# Substitutions in a minibinder against a YqgE/AlgH family protein

The starting design is a 65-residue, two-helix minibinder modelled against a YqgE/AlgH family protein from Desulfuromonas sp.

Target: MRRSMILTLLLFSLSVPATGQGKLAPRTGTLLVATTQLADTRFQQSVILITRHNRAGTSGLVLNRPLGKLPSDLGGSLQTRPQGIFWGGPVAPLQVRALLLDNQQAAGKVLAEGLHLLNADELNAILHKTPLESGELRTYLGYAGWAPRQLAFEIARGDWLVLPVNAATLQQLNPEQMWRTLAPRSEANWI

Starting design: MTFEEQKKFYRENLEEVRKKIEEMKKKKLSPSEKFLLNALLALEKSIEETLEDVEEKEQKEKENQ

Folding the sequences together gives this model.
């Protein structure tokens, strides 16, 4: 919880590119793909799914920082086994959320086609009560946050590319290759 | 972020996660709490590994001065 305040106050930049570059505007259900301009080492080479974007600020989940797989003995007691457990960002590291990648479910908040955000209660229902019939479940500890206008400054500074996404695209992206697949080839070789 | 800032961030995260893990180990857990505990154990290991990497990079930079 306290770490969200540190993240939301991070960076001011005097360099703002001219408007009208024709780039996709950030919104709920779009991806932020880190460029080599991003200075915060916690987010270097990260891919972040925006889960909320409004006048109060922006929230997102880091998609490509896996923590591991659920132990097999615990997974055997679940009605639905998650595909993975991920670090979703530095804010509220004890909070769990999930992404449901499945066109057939009407649970949670719709972020994009076939892509649903589940809170802890909705996740518990899938894990223990109402098994998932199809699709994929990914779980996240913590999230990323931006104060009002902070993301706009970071994009203008060149820290992030904004891309569309849906469940089918995410299901095809290996988390370990995700950034390299989505970044421009010059950015991917920049290190 | 400087190496000192990175170490402070990860050490504070690790302390918070470890405290929660110890609290959960002291009680009988529901199935959802067992799931959370296992996720937090994975996070603890990840932070420890990241902190080791940060410390290793810091040492290599000192050796290259």
């Amino acid at each position: 919880m306290r770490r969200s305040m540190i993240l939301t106050l991070l960076l001011f930049s005097l360099s703002v590119p001219a408007t009208g570059q024709g780039k996709l505007a950030p919104r709920t259900g779009t991806l932020l793909v880190a460029t080599t301009q991003l200075a915060d080492t916690r987010f270097q080479q990260s891919v972040i799914l925006i889960t909320r974007h409004n006048r109060a600020g922006t929230s997102g989940l880091v998609l490509n920082r896996p923590l591991g797989k659920l132990p097999s003995d615990l997974g055997g007691s679940l009605q639905t086994r998650p595909q993975g457990i991920f670090w979703g960002g530095p804010v509220a590291p004890l909070q769990v959320r999930a992404l449901l990648l499945d066109n057939q479910q009407a649970a949670g908040k719709v972020l994009a086609e076939g892509l649903h955000l589940l809170n802890a209660d909705e996740l518990n229902a899938i894990l223990h009560k109402t098994p998932l019939e199809s699709g994929e479940l990914r779980t996240y500890l913590g999230y990323a946050g931006w104060a009002p206008r902070q993301l706009a400054f970071e994009i203008a500074r060149g820290d992030w590319l904004v891309l569309p996404v849906n469940a089918a695209t995410l299901q095809q992206l290996n988390p370990e290759q995700m950034w390299r697949t989505l970044a421009p080839r010059s950015e991917a070789n920049w290190i | 972020m400087t190496f000192e800032e990175q170490k402070k961030f990860y050490r504070e995260n690790l302390e918070e996660v470890r405290k929660k893990i110890e609290e959960m180990k002291k009680k009988k857990l529901s199935p959802s709490e067992k799931f959370l505990l296992n996720a937090l154990l994975a996070l603890e290991k990840s932070i420890e590994e990241t902190l080791e990497d940060v410390e290793e990079k810091e040492q290599k930079e000192k050796e290259n001065q």

The binder's second helix lays F35, N38, A39, L40, A42 and L43 on a largely hydrophobic target surface that includes L67, L70, I85 and L141. Its first helix runs past target T41, R42, P90, P93 and L94.

All structures and binding effects here are computed, not measured. Each variant is built on the incumbent, the best design so far, and compared with it. Substitutions are in the binder, and the residues they contact are the target's.

## 1. E16->Y and S32->V

E16 rests against target P93 and L94, and S32 against N124. With both substitutions present, predicted binding is greatly diminished. The new side chains keep the same partners, but binder F35 loses target L127 and binder L40 loses target L141, suggesting that the second helix seats less well.

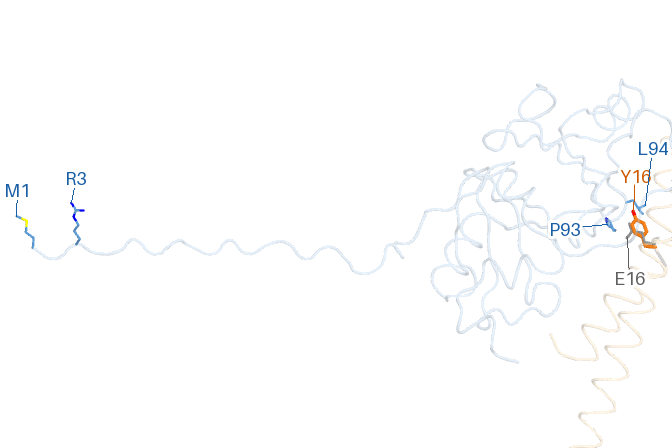
E16->Y near target P93 and L94, with the old side chain gray, the new one orange and target residues blue. Each close-up shows one of several predicted models, with close polar atoms joined by dashes; the text goes by what most predictions agree on, which may be fewer bonds.

## 2. Q6->T and N13->G

Q6 lies against target T41, while N13 grazes P93. Introduced together, the substitutions severely compromise predicted affinity. T6 hydrogen-bonds to T41, and G13 has no stable contact. Glycine may weaken the first helix.

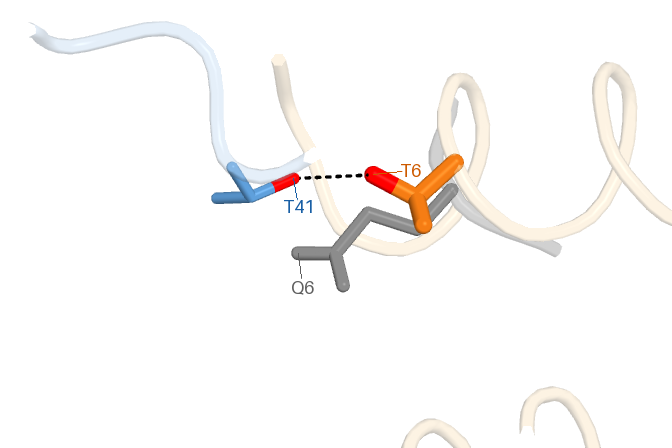
Q6->T beside target T41.

## 3. M1->Q and E12->I

Binder M1 contacts target R42, and E12 has no lasting partner. When the pair goes in, predicted affinity falls sharply. Q1 only brushes T41, and I12 stays off the target. Binder F35 gains L74 but loses L127, while A39 and L40 also shed hydrophobic contacts, which may account for the drop.

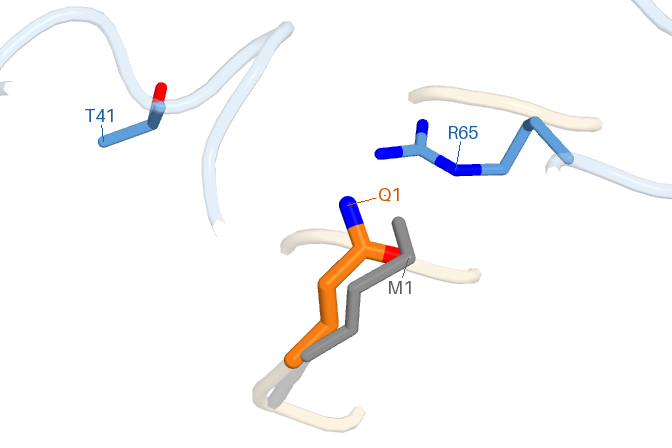
M1->Q near target T41 and R65, with the old binder laid onto the new pose.

## 4. E16->I and N38->F

E16 touches target P93 and L94, and N38 touches P71 and L74. In silico, the pair should raise affinity. I16 retains L94, while F38 spreads across K69, L70, P71, L74 and I85. A ring plausibly covers this nonpolar patch better than a small amide, although either substitution could contribute. The variant becomes the incumbent.

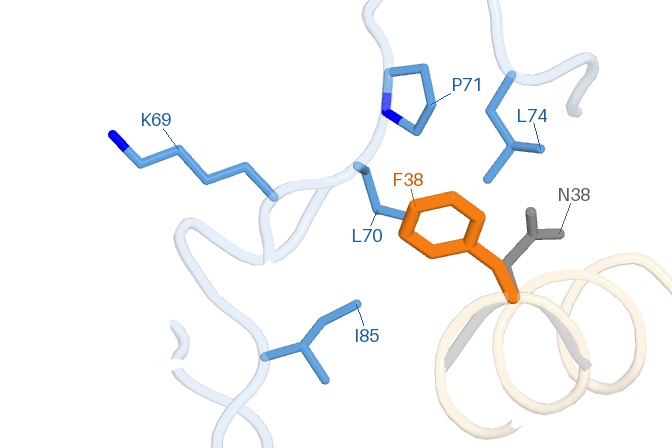
N38->F among target K69, L70, P71, L74 and I85.

## 5. N13->F and L40->P

N13 lightly contacts target P90 and P93, and L40 sits on L94 and L141. Against the incumbent, this variant loses heavily on predicted affinity. It cannot be placed reliably on the target, so its contacts are unknown. Proline probably disrupts the second helix, though the bulk of F13 may also matter.

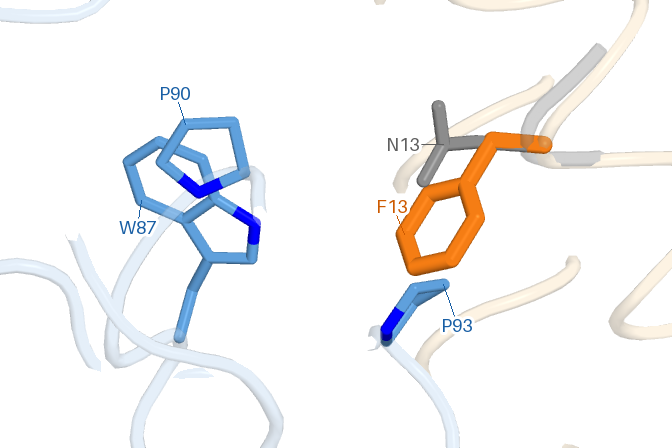
N13->F near target W87, P90 and P93, with the variant laid onto the earlier design's pose.

## 6. P31->K and L36->F

P31 skims target S77, L78 and H128, and L36 skims L94 and L141. With these substitutions, modelled binding appears essentially unaffected. K31 settles against S77 and H128, and F36 against L94 and L141. Binder L40 loses that same leucine pair, so one contact may simply replace another. Neither substitution is kept.

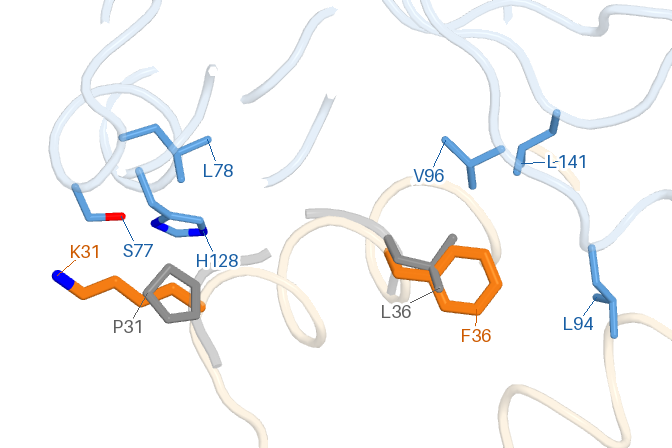
P31->K and L36->F with target S77, L78, L94, V96, H128 and L141.

## 7. N13->D and V17->L

N13 sits at the edge of target P90 and P93, and V17 at the edge of P93 and L94. The substitutions give a much weaker predicted affinity. D13 makes no steady contact, and L17 only grazes L94. Such small contact changes do not explain the size of the loss.

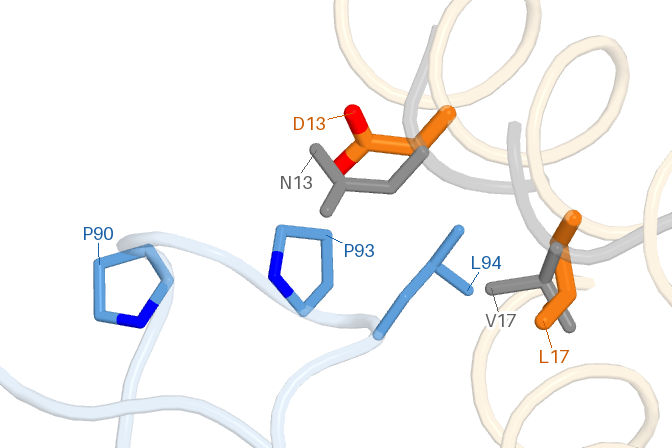
N13->D and V17->L near target P90, P93 and L94.

## 8. Q6->Y and F38->H

Q6 now only brushes target T41, while F38 covers the patch around L70 and I85. When both are replaced, predicted affinity holds. Y6 hydrogen-bonds to D40 and the T41 backbone and leans on T41 and R42, whereas H38 keeps only L70 and P71. A gain at one site may offset a loss at the other. The incumbent stands.

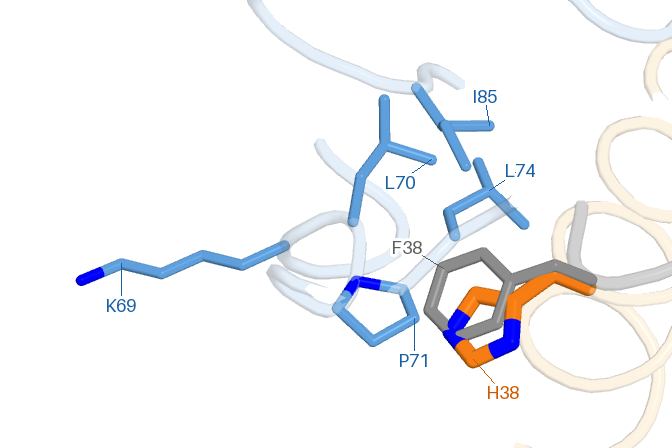
F38->H among target K69, L70, P71, L74 and I85.

## 9. M1->D and I16->D

Binder M1 rests on target D40 and R42, and I16 on L94. In silico, the two aspartates should lower affinity. D1 hydrogen-bonds to T41 but brings its negative charge close to D40, and D16 scarcely reaches L94. Charge repulsion and lost nonpolar contact are both plausible causes.

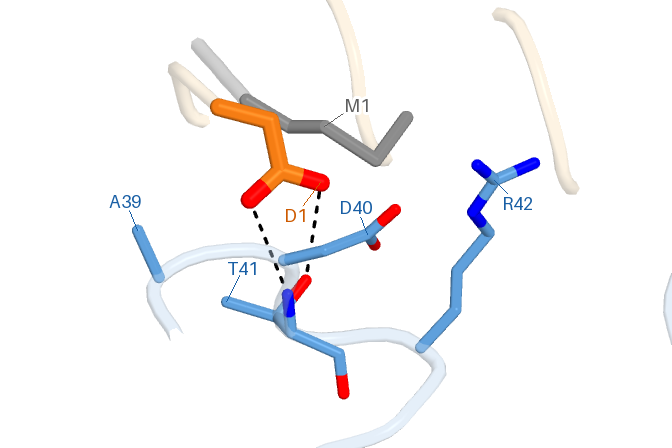
M1->D near target A39, D40, T41 and R42.

## 10. F38->M and L43->I

F38 spans target K69, L70, P71, L74 and I85, and L43 contacts L67 and L141. This variant trails the incumbent by a wide margin in predicted affinity. M38 merely skims L74 and G75, and I43 trades L67 for I85. The binder shifts, moving its F9 from target R42 and P90 to L67 and W87. Losing the ring or adding a β-branched side chain could unsettle the fit.

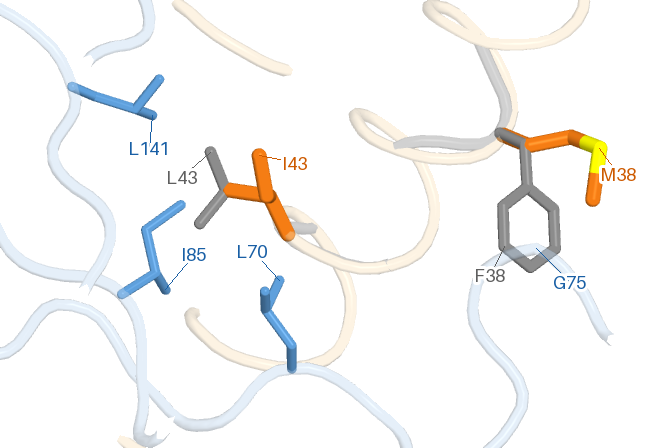
F38->M and L43->I with target L70, G75, I85 and L141, the old binder laid onto the new pose.

## 11. M1->L and L43->M

Binder M1 touches target D40 and R42, and L43 touches L67 and L141. In the presence of this pair, predicted binding is strongly diminished. L1 keeps R42, and M43 keeps both leucines. Binder I16 gains target P93, while L40 loses L141. These modest changes leave the drop largely unexplained.

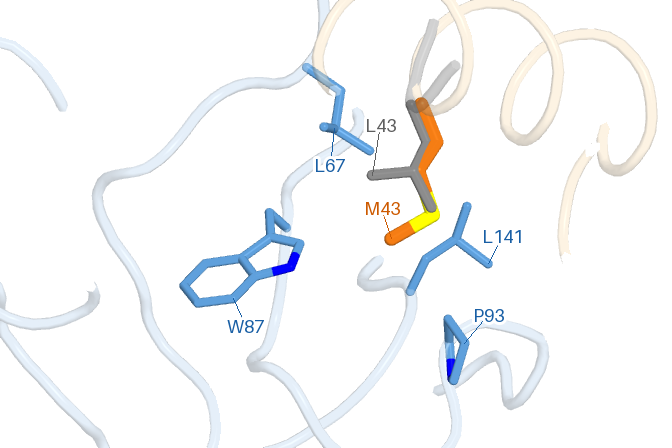
L43->M among target L67, W87, P93 and L141.

## 12. S32->E and Q59->L

S32 hydrogen-bonds to target N124, and Q59 has no regular partner. With the substitutions introduced, predicted affinity is conserved. E32 lies along N124 and hydrogen-bonds to H128, L59 stays free, and binder L40 loses target L94. One polar contact seems to stand in for another. Neither substitution is carried forward.

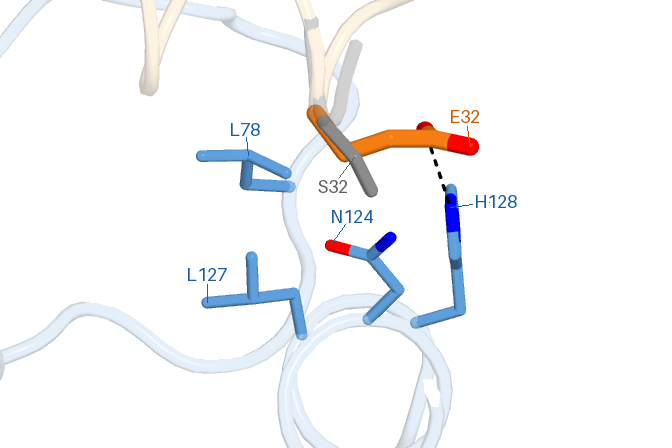
S32->E near target L78, N124, L127 and H128.

## 13. M1->N and F38->Y

Binder M1 lies against target D40 and R42, and F38 against the patch around L70. When this pair goes in, computed affinity stays about level. N1 faintly contacts target A39, D40 and T41. Y38 keeps P71, L74 and I85 and hydrogen-bonds to the K69 backbone, suggesting that the site tolerates a hydroxyl on the ring. The incumbent is unchanged.

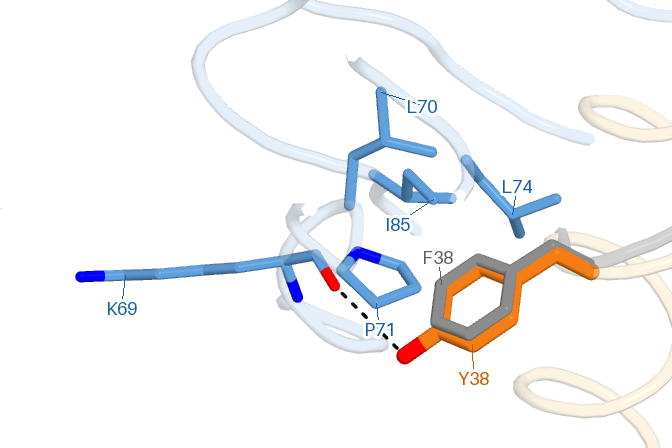
F38->Y among target K69, L70, P71, L74 and I85.

## 14. L36->Y and A42->L

L36 has marginal contact with target L94 and L141, and A42 touches L67. In silico, the substitutions should increase affinity. Y36 hydrogen-bonds to the L94 backbone and rests on L141, while L42 reaches L67, G68 and I85. Binder L43 gains target P93, although F38 loses K69 and L40 loses L94. The new hydrogen bond and fuller packing may both help. This variant becomes the incumbent.

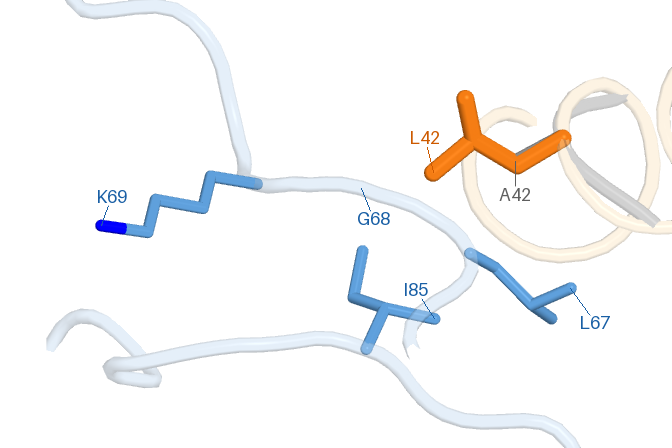
A42->L among target L67, G68, K69 and I85.

## 15. L42->W and L43->Y

L42 contacts target L67, G68 and I85, and L43 contacts L67, P93 and L141. Against the incumbent, the variant loses on predicted affinity. The binder adopts a different pose, with W42 over L70, L74, L78, P82 and L127, and Y43 hydrogen-bonded to the backbone from T139 to L141. The rings may be too bulky for the original arrangement, and the new contacts evidently do not compensate.

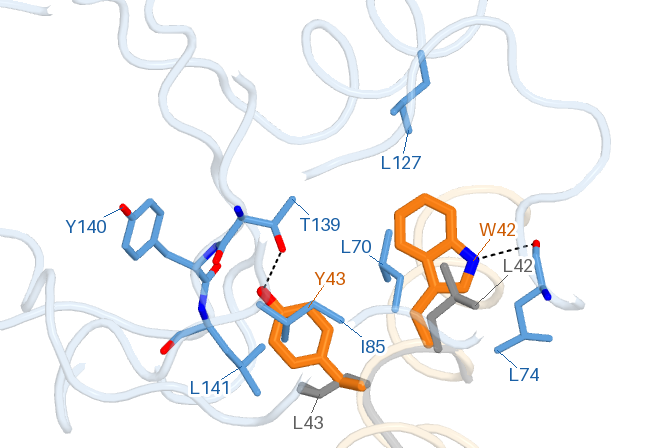
L42->W and L43->Y with target L70, L74, I85, L127, T139, Y140 and L141, the old binder laid onto the new pose.

## 16. Y36->Q and S46->E

Y36 bonds to the target L94 backbone and lies on L141, while S46 grazes L67. With both replaced, modelled binding appears diminished. Q36 preserves the hydrogen bond but exchanges L141 for V96, and binder L40 regains L94. E46 presses against L67. Losing the ring or placing a charge beside leucine could be responsible.

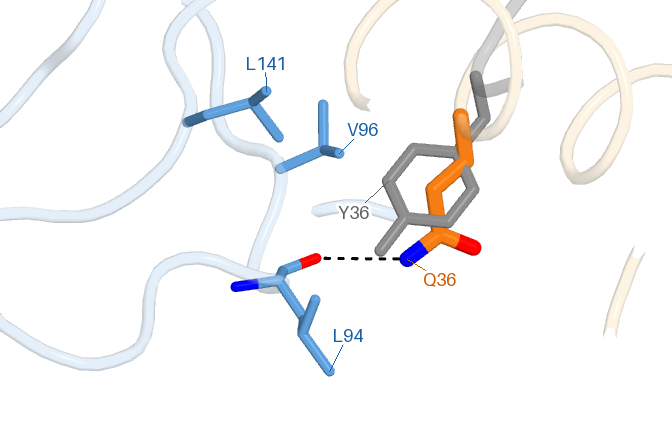
Y36->Q near target L94, V96 and L141.

## 17. N13->D and L42->W

N13 brushes target P90 and P93, and L42 sits against L67, G68 and I85. Introduced together, the substitutions badly compromise predicted affinity. D13 keeps the same faint contacts, but the pose shifts, W42 loses I85 and binder F38 loses target L70. Tryptophan again seems oversized, though D13 also appeared in an earlier large loss.

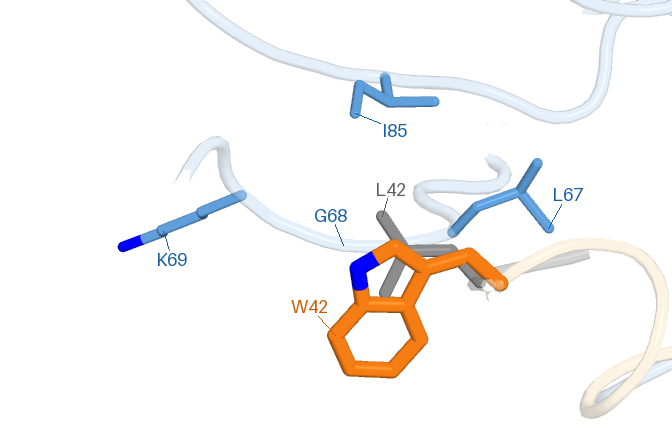
L42->W among target L67, G68, K69 and I85.

## 18. S32->N and F35->Y

S32 hydrogen-bonds to target N124, and F35 nestles among L70, P82, I85 and T139. When both are substituted, predicted affinity holds. N32 hydrogen-bonds to H128 and the N124 backbone. Y35 keeps the ring's partners, adds L78 and hydrogen-bonds to T139. Binder F38 regains K69, while Y36 loses L141. The new bonds may only repay the cost of displacing water. The incumbent is retained.

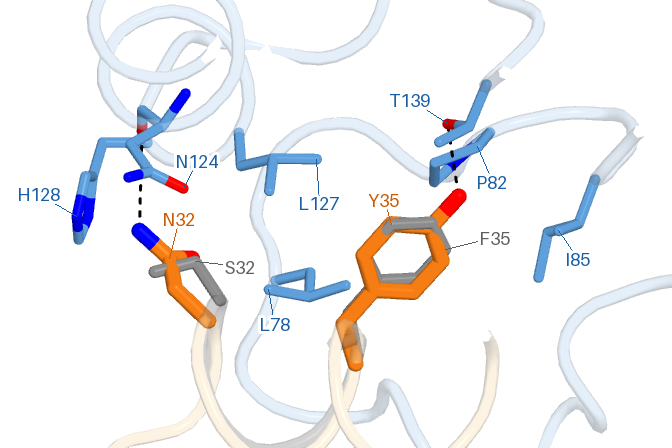
S32->N and F35->Y with target L78, P82, I85, N124, L127, H128 and T139.

## What the predictions favor

The best design is variant 14, carrying E16->I, L36->Y, N38->F and A42->L. Its interface is confidently modelled, and its predicted binding is far stronger than the starting design's.

Final design: MTFEEQKKFYRENLEIVRKKIEEMKKKKLSPSEKFYLFALLLLEKSIEETLEDVEEKEQKEKENQ

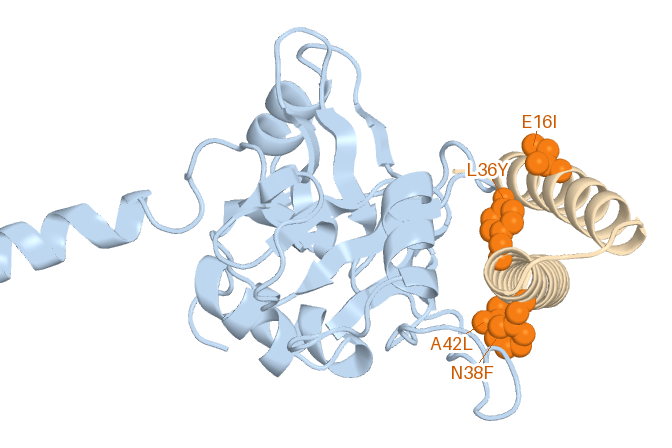
The final complex, with the target pale blue, the binder pale orange and side chains that differ from the start as orange spheres.

Because substitutions came in pairs, single-position preferences remain inferences. The predictions favor a hydrophobic face on the binder's second helix. This face has phenylalanine or tyrosine at 35 and 38, over target L70, P71, L74, P82 and I85, and leucines at 42 and 43 against target L67, with A39 and L40 covering L141. Tyrosine at 36 combines contact with L141 and a hydrogen bond to the L94 backbone. At the margins, they favor a polar residue at 32 near target N124 and H128, isoleucine at 16 against L94, and the retained F9 against R42 and P90.

Every variant that replaces binder N13 or L43, or puts tryptophan at 42, is predicted to bind less well. The predictions also caution against glycine or proline within the helices and an acidic side chain beside target D40. Extra hydrogen bonds alone do not reliably improve predicted affinity.